Engineer: The target is the outer-membrane lipoprotein carrier protein from Ralstonia nicotianae.

Target sequence: QAGAIEQLNAFVSNVTTARGEFVQRQVKGGANGSPLRVAGTSSGDFTFSRPGRFVWRYLKPYEQQLSADGQMLYIYDKDLSQVTERKLDASLGSSPAAILFGSNDLAKNFVLKEGGTKDGIDWVELTPKAKDTQFERVAIGFRAGELEGMELRDAFGNTTLLTFSHIQKNPQLPASAFRFVPPKGADVIKQ

Starting minibinder: PSSLLFLYFNLLTYFFIYIFFGIDPSLVIEFMEQVENSEDASEEELEEMFRRFRRKLYERLRKR

Predicted structure:
């Protein structure tokens, strides 16, 4: 029971690089007593090198990629052949993505609380310390020390569930793993 | 699954991306309000609305 926070701390401290796959489920419902339902499913993969370097790729049903090289964040929409380039800033560190991609000092921006165990998964809940954030809380789950999933409850009543699989911890990554080169012909827009 | 359900799924995915990565979701919110006012739209109209939304979202980010 006690140990989801310990598992999170070990993950953040011991896993500097990683790659894996995800399935993302959007959950809707509950208004007027209606049951919750899955509104849709997407999937893809990710690679990261903590802090601030990552590639997060949606592969189904639409292709979109978010890439950060430690300085810049690139958002690539393949269907539109467009790339948005923006500076990677402090907002990442206070966002839910910081659990995976930020520095290893989560307590700076979050209050951590044991969320209990369900179906063999130990959950820790992270509540942002800042006020007026766009999310109420994020939870991250571990099964026997292994990253299993995340749950995001946004400030608008939506819930998103992530399930991770095929996690490779601390793989060797080439120097170019996080360098994003806009595809030829893509419209590149700076912010 | 209906085209309307598919459209809402894509909008919720954009909400997630923007919130998860710390990006201002205000344009997504504005678009969802527009979709709610379009109950009689055909599947083709909804798909075109979504393509326009992605382009408009891209342009809004460009101008910030």
């Amino acid at each position: 029971q006690a140990g989801a926070i310990e598992q999170l701390n070990a993950f953040v401290s011991n896993v500097t690089t990683a790659r894996g796959e995800f399935v993302q489920r959007q959950v809707k419902g509950g208004a007027n007593g209606s049951p919750l339902r899955v509104a849709g499913t997407s999937s893809g993969d990710f690679t990261f090198s903590r802090p601030g370097r990552f590639v997060w790729r949606y592969l189904k049903p639409y292709e979109q990629q978010l890439s950060a090289d430690g300085q810049m964040l690139y958002i690539y929409d393949k269907d539109l052949s467009q790339v948005t380039e923006r500076k990677l800033d402090a907002s990442l560190g206070s966002s839910p993505a910081a659990i995976l991609f930020g520095s290893n000092d989560l307590a700076k921006n979050f209050v951590l609380k044991e969320g209990g165990t369900k179906d063999g998964i130990d959950w820790v809940e992270l509540t942002p310390k800042a006020k007026d954030t766009q999310f109420e809380r994020v939870a991250i789950g571990f099964r026997a020390g292994e990253l299993e999933g995340m749950e995001l409850r946004d400030a608008f009543g939506n819930t998103t569930l992530l399930t991770f699989s095929h996690i490779q911890k601390n793989p060797q990554l080439p120097a170019s793993a996080f360098r994003f080169v806009p595809p030829k012909g893509a419209d590149v827009i700076k912010q | 699954p209906s085209s309307l359900l598919f459209l809402y799924f894509n909008l919720l995915t954009y909400f997630f991306i923007y919130i998860f990565f710390g990006i201002d979701p205000s344009l997504v919110i504005e678009f969802m309000e527009q979709v709610e006012n379009s109950e009689d739209a055909s599947e083709e109209e909804l798909e075109e609305m979504f393509r326009r939304f992605r382009r408009k979202l891209y342009e809004r980010l460009r101008k910030r």

Analyst: All structures and binding effects here are computed estimates, which only experiments could confirm.

Engineer: What happens with R to Y at position 55, in the binder's third helix?

Analyst: The calculation has no real preference, so the starting design remains the parent. The arginine only grazes target L80, and the tyrosine finds no lasting partner. There seems to be little to lose here.

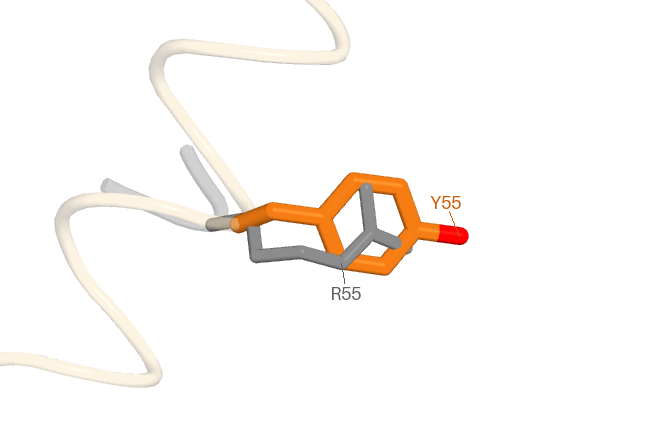
R to Y at position 55, with the old binder overlaid on the new pose and no target residue near enough to draw; close-ups show old side chains in gray, new ones in orange and target residues in blue. In every panel, a dashed line is a polar contact in that particular model; the text counts only contacts that most of the models share.

Engineer: And F to V at position 20, in the first helix?

Analyst: That variant is disfavored by the calculation. The parent's ring lies against target P96, A97, M150 and L162, while its backbone hydrogen bonds to S95 and A97. Valine may be too short to fill this hydrophobic site, but the variant's pose is too uncertain to say which contacts survive.

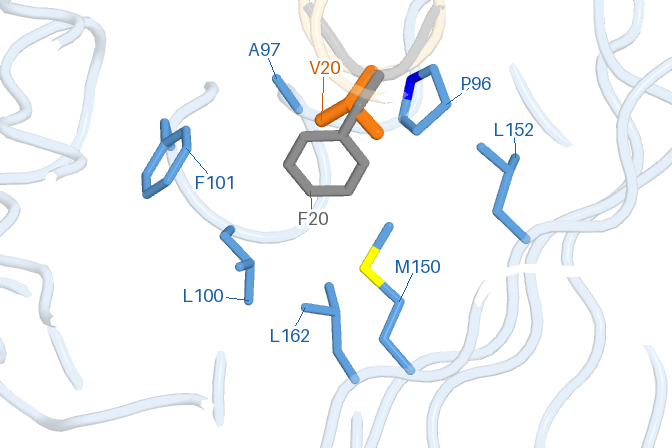
F to V at position 20, with target P96, A97, L100, F101, M150, L152 and L162.

Engineer: What about L to Y at position 61, in the third helix?

Analyst: Predicted binding is about level with the parent's. The leucine touches target T84 and makes a backbone hydrogen bond to Q191. Tyrosine holds no stable contact, and binder R62 also leaves target I189, so these interactions apparently matter little in this parent.

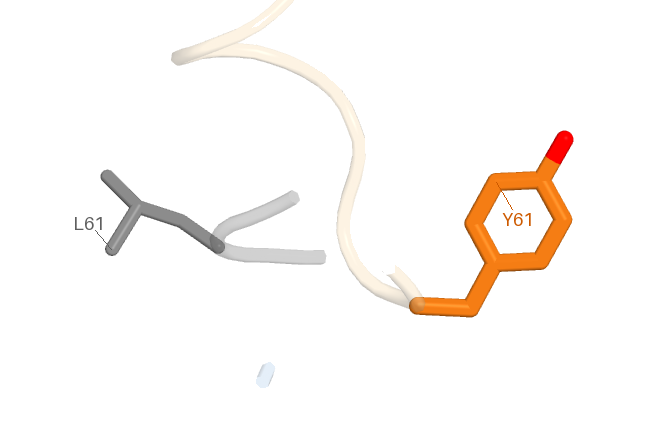
L to Y at position 61, with the old binder overlaid on the new pose and no target residue within drawing range.

Engineer: Suppose we combine F to V at position 6 with R to Y at position 62.

Analyst: The pair is neither favored nor disfavored, and the parent stays. In the first helix, valine meets target Y62 just as phenylalanine does. Near the binder's far end, the new tyrosine gives up the arginine's contact with target I189 and only brushes Q191. The separate effects are unknown.

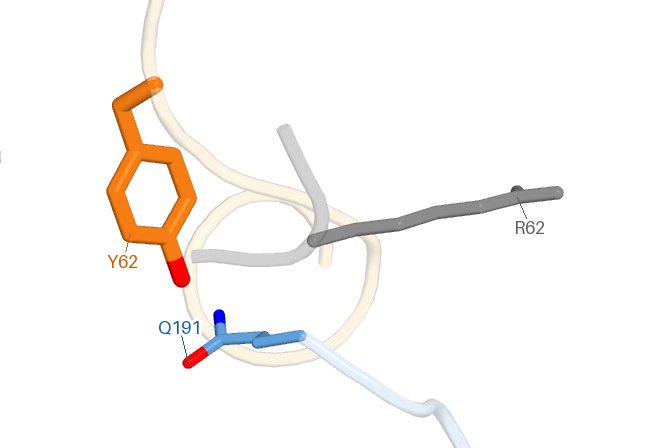
R to Y at position 62 beside target Q191, with the old binder overlaid on the new pose.

Engineer: How about T to I at position 13, in the first helix, together with I to F at position 23, in the following loop?

Analyst: This is expected to be a much stronger binder, and it becomes the parent. Threonine rests on target Y58, whereas isoleucine also reaches S42 and P61. At position 23, the isoleucine's marginal contacts give way to a ring seated against target L66 and L73.

Elsewhere, binder F15 picks up target N158, binder F50 meets target Y62, and binder Y58 hydrogen bonds to target D77, although some contacts disappear, including binder F20's with target L162. Better nonpolar packing plausibly explains the gain, but neither replacement can take the credit alone.

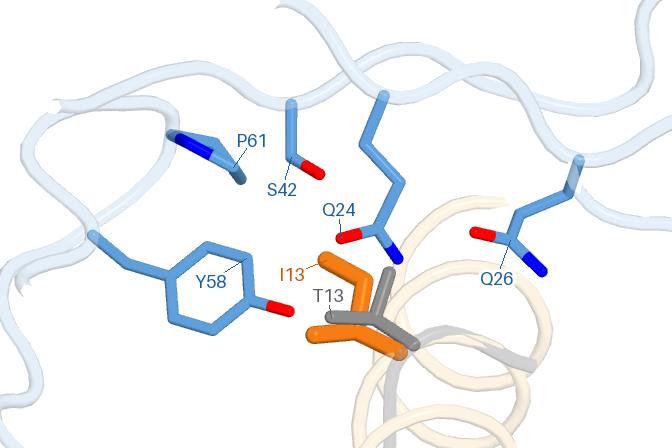
T to I at position 13, with target Q24, Q26, S42, Y58 and P61.

Engineer: On that parent, what does F to M at position 20 do?

Analyst: We would expect a weaker binder. Methionine keeps the backbone hydrogen bonds to target S95 and A97 and the packing against P96, A97 and M150, so the contacts do not explain the decline. With valine also disfavored, the site may prefer a broad, rigid ring.

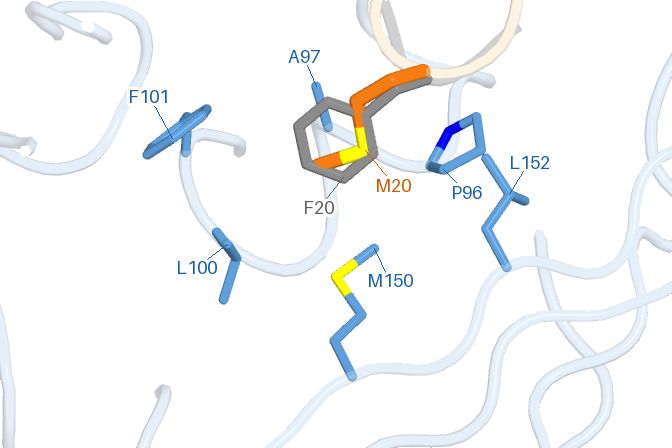
F to M at position 20, with target P96, A97, L100, F101, M150 and L152.

Engineer: And K to Y at position 63, in the binder's tail?

Analyst: The prediction hardly moves, and the parent is kept. Lysine only skims target Q191, and tyrosine settles on nothing, which suggests a position on the fringe of the interface.

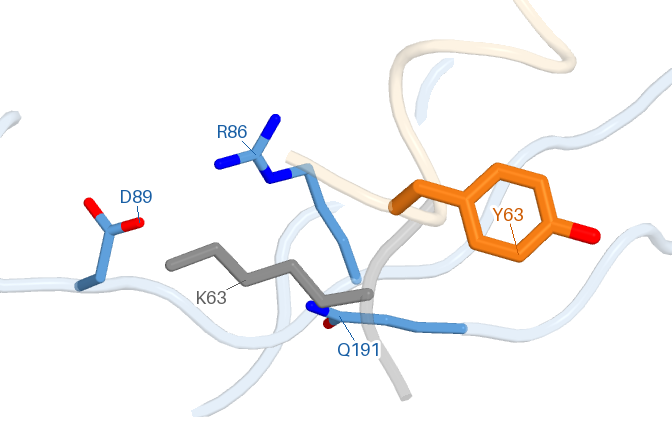
K to Y at position 63, with target R86, D89 and Q191.

Engineer: How does F to N at position 16, in the first helix, fare?

Analyst: The calculation strongly disfavors it. Phenylalanine covers target Q24, L152, T160 and L162. Asparagine forms hydrogen bonds to target Q24, Y58 and T160 but abandons both leucines. Polar groups already hydrogen bond with water before binding, so the new bonds probably cannot repay the lost hydrophobic burial.

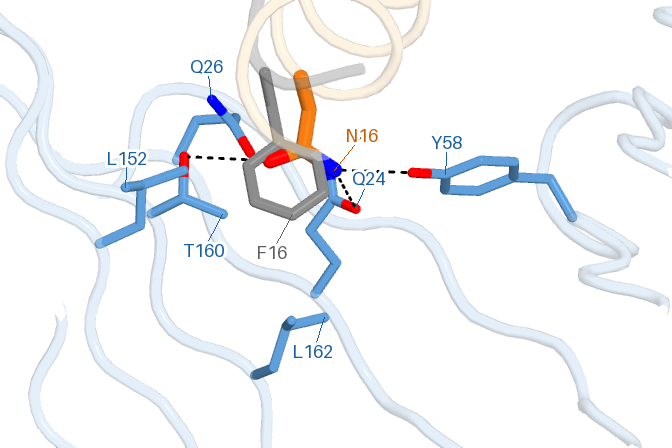
F to N at position 16, with target Q24, Q26, Y58, L152, T160 and L162.

Engineer: What about I to Y at position 19, one helical turn along?

Analyst: Weaker binding is predicted. Isoleucine nestles among target Q134, F135, L152, D154 and F156. Tyrosine retains Q134, F135 and D154 but loses L152 and F156, and binder P25 also loses target F156. Although binder F20 picks up L152, the longer ring seems to fit less well than a compact, branched side chain.

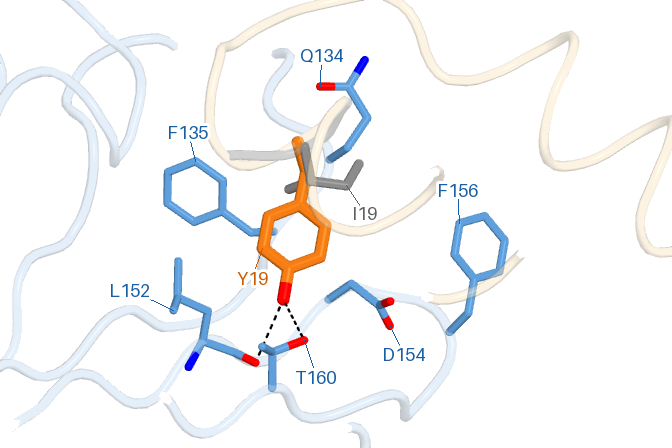
I to Y at position 19, with target Q134, F135, L152, D154, F156 and T160.

Engineer: And F to M at position 50, in the third helix?

Analyst: This replacement is disfavored. The phenylalanine leans on target Y62, while methionine makes no persistent contact with the target. Losing that pairing of aromatic rings is the likely cost.

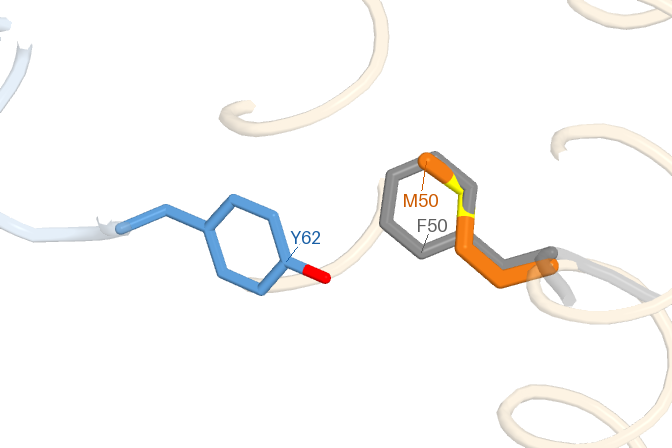
F to M at position 50, with target Y62.

Engineer: What does L to E at position 61 give?

Analyst: It is expected to be a weaker binder. In this parent, leucine packs against target I75 and R86, with a backbone hydrogen bond to R86. Glutamate trades these for a salt bridge to R86, while binder F50 loses target Y62 and binder Y58 loses its hydrogen bond to target Q64. Since tyrosine is tolerated in the starting design, the trouble may be the charge more than the loss of leucine itself.

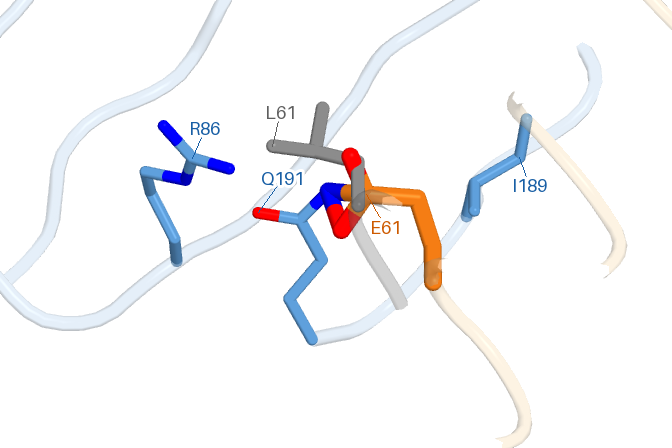
L to E at position 61, with target R86, I189 and Q191 and the old binder overlaid on the new pose.

Engineer: Take N to V at position 10 along with F to M at position 16, both in the first helix.

Analyst: Together they are heavily disfavored by the calculation. Asparagine's contact with target Y62 gives way to valine's faint ones with Q64 and L80. Methionine keeps target Q24 and T160 but misses L152 and L162. The binder also shifts, pulling its I13 off target S42 and P61, and its F21 off target W56. The missing leucine contacts echo asparagine at position 16, but the blame cannot be assigned to either replacement alone.

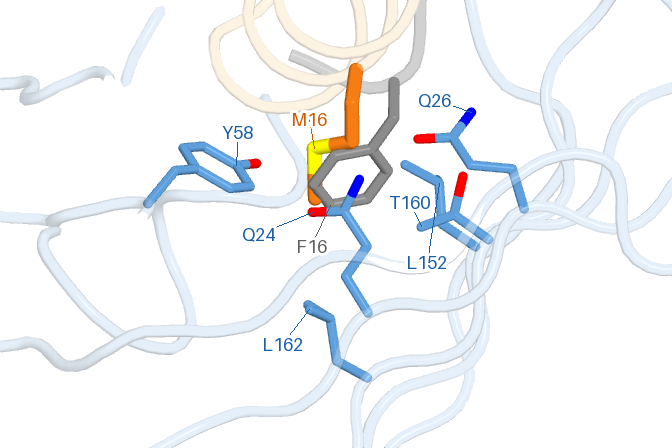
F to M at position 16, with target Q24, Q26, Y58, L152, T160 and L162.

Engineer: How about F to M at position 23, in the loop?

Analyst: The calculation favors the parent. Methionine lies against target I75 instead of L66 and L73. Binder I13 also loses target S42 and P61, and binder I19 loses L152, suggesting that the ring helps seat the neighboring helix.

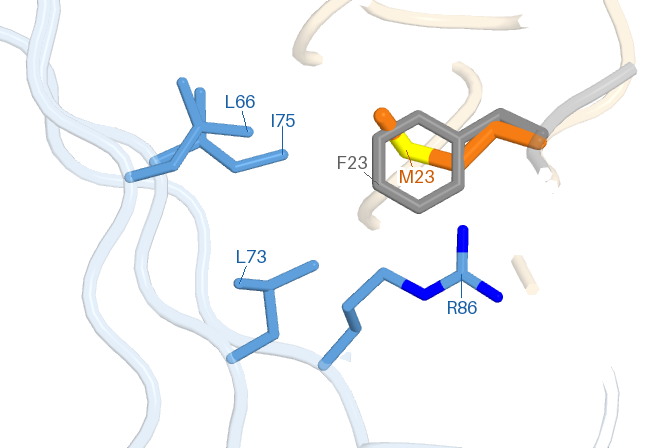
F to M at position 23, with target L66, L73, I75 and R86.

Engineer: And R to L at position 62, at the end of the third helix?

Analyst: This variant is expected to be a stronger binder and is carried forward as the parent. Leucine keeps the arginine's contacts with target I189, K190 and Q191 and adds T84. It may fit more snugly while removing a positive charge near target R86 and K190. Tyrosine brings no gain in the earlier paired variant, so shape may matter as well as charge.

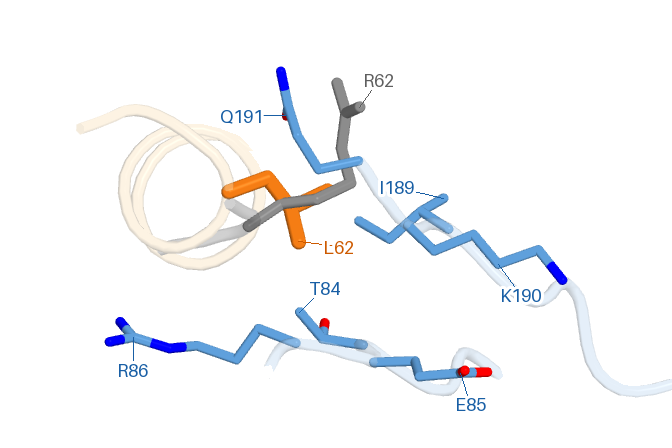
R to L at position 62, with target T84, E85, R86, I189, K190 and Q191.

Engineer: What happens with R to A at position 54, in the same helix?

Analyst: A far weaker binder is expected, so the parent stands. Arginine forms salt bridges with target D77 and D79 and rests against L80. Alanine, short and uncharged, only grazes L80 and Q82, and binder N10 and I13 lose target Y62 and P61, respectively. The charge pairing probably anchors this helix.

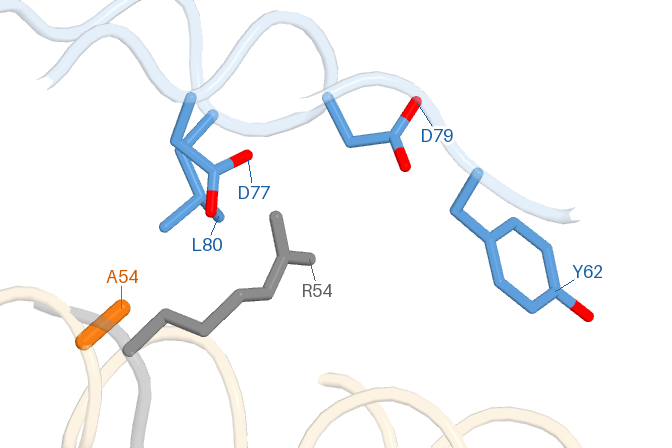
R to A at position 54, with target Y62, D77, D79 and L80.

Engineer: Which design comes out best overall?

Analyst: The one carrying T to I at position 13, I to F at position 23 and R to L at position 62. The calculation strongly favors it over the start, and its interface is predicted with confidence.

Final sequence: PSSLLFLYFNLLIYFFIYIFFGFDPSLVIEFMEQVENSEDASEEELEEMFRRFRRKLYERLLKR

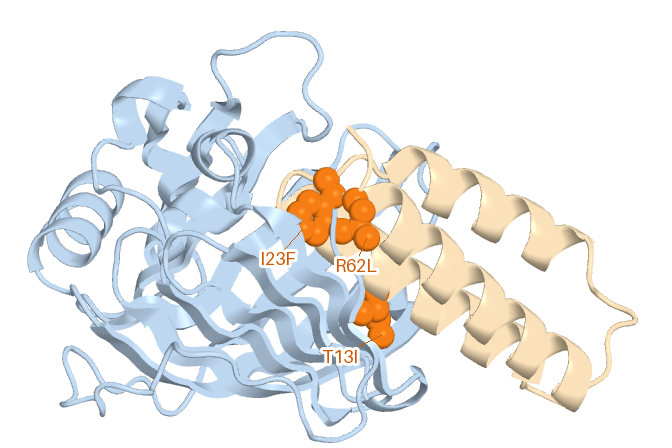
The final complex, with the target in pale blue, the binder in pale orange and side chains that differ from the start as orange spheres.

Engineer: So what does this target want from a binder?

Analyst: The predictions favor a hydrophobic first helix and loop. That means phenylalanine at 16 over target L152 and L162, at 20 against P96, A97 and M150, and at 23 against L66 and L73. Compact isoleucine suits position 19 and, with evidence only from a paired replacement, position 13. Binder Y14, I17 and F21 also sit in the modelled interface but are not varied.

On the third helix, they favor phenylalanine at 50 against target Y62, arginine at 54 facing D77 and D79, an uncharged residue at 61 and leucine at 62. Tyrosine at 55 or 63 offers no predicted benefit. The changes to avoid are swapping the key rings for smaller or more flexible side chains, putting tyrosine at 19, removing the arginine at 54, and giving up hydrophobic packing for new polar bonds.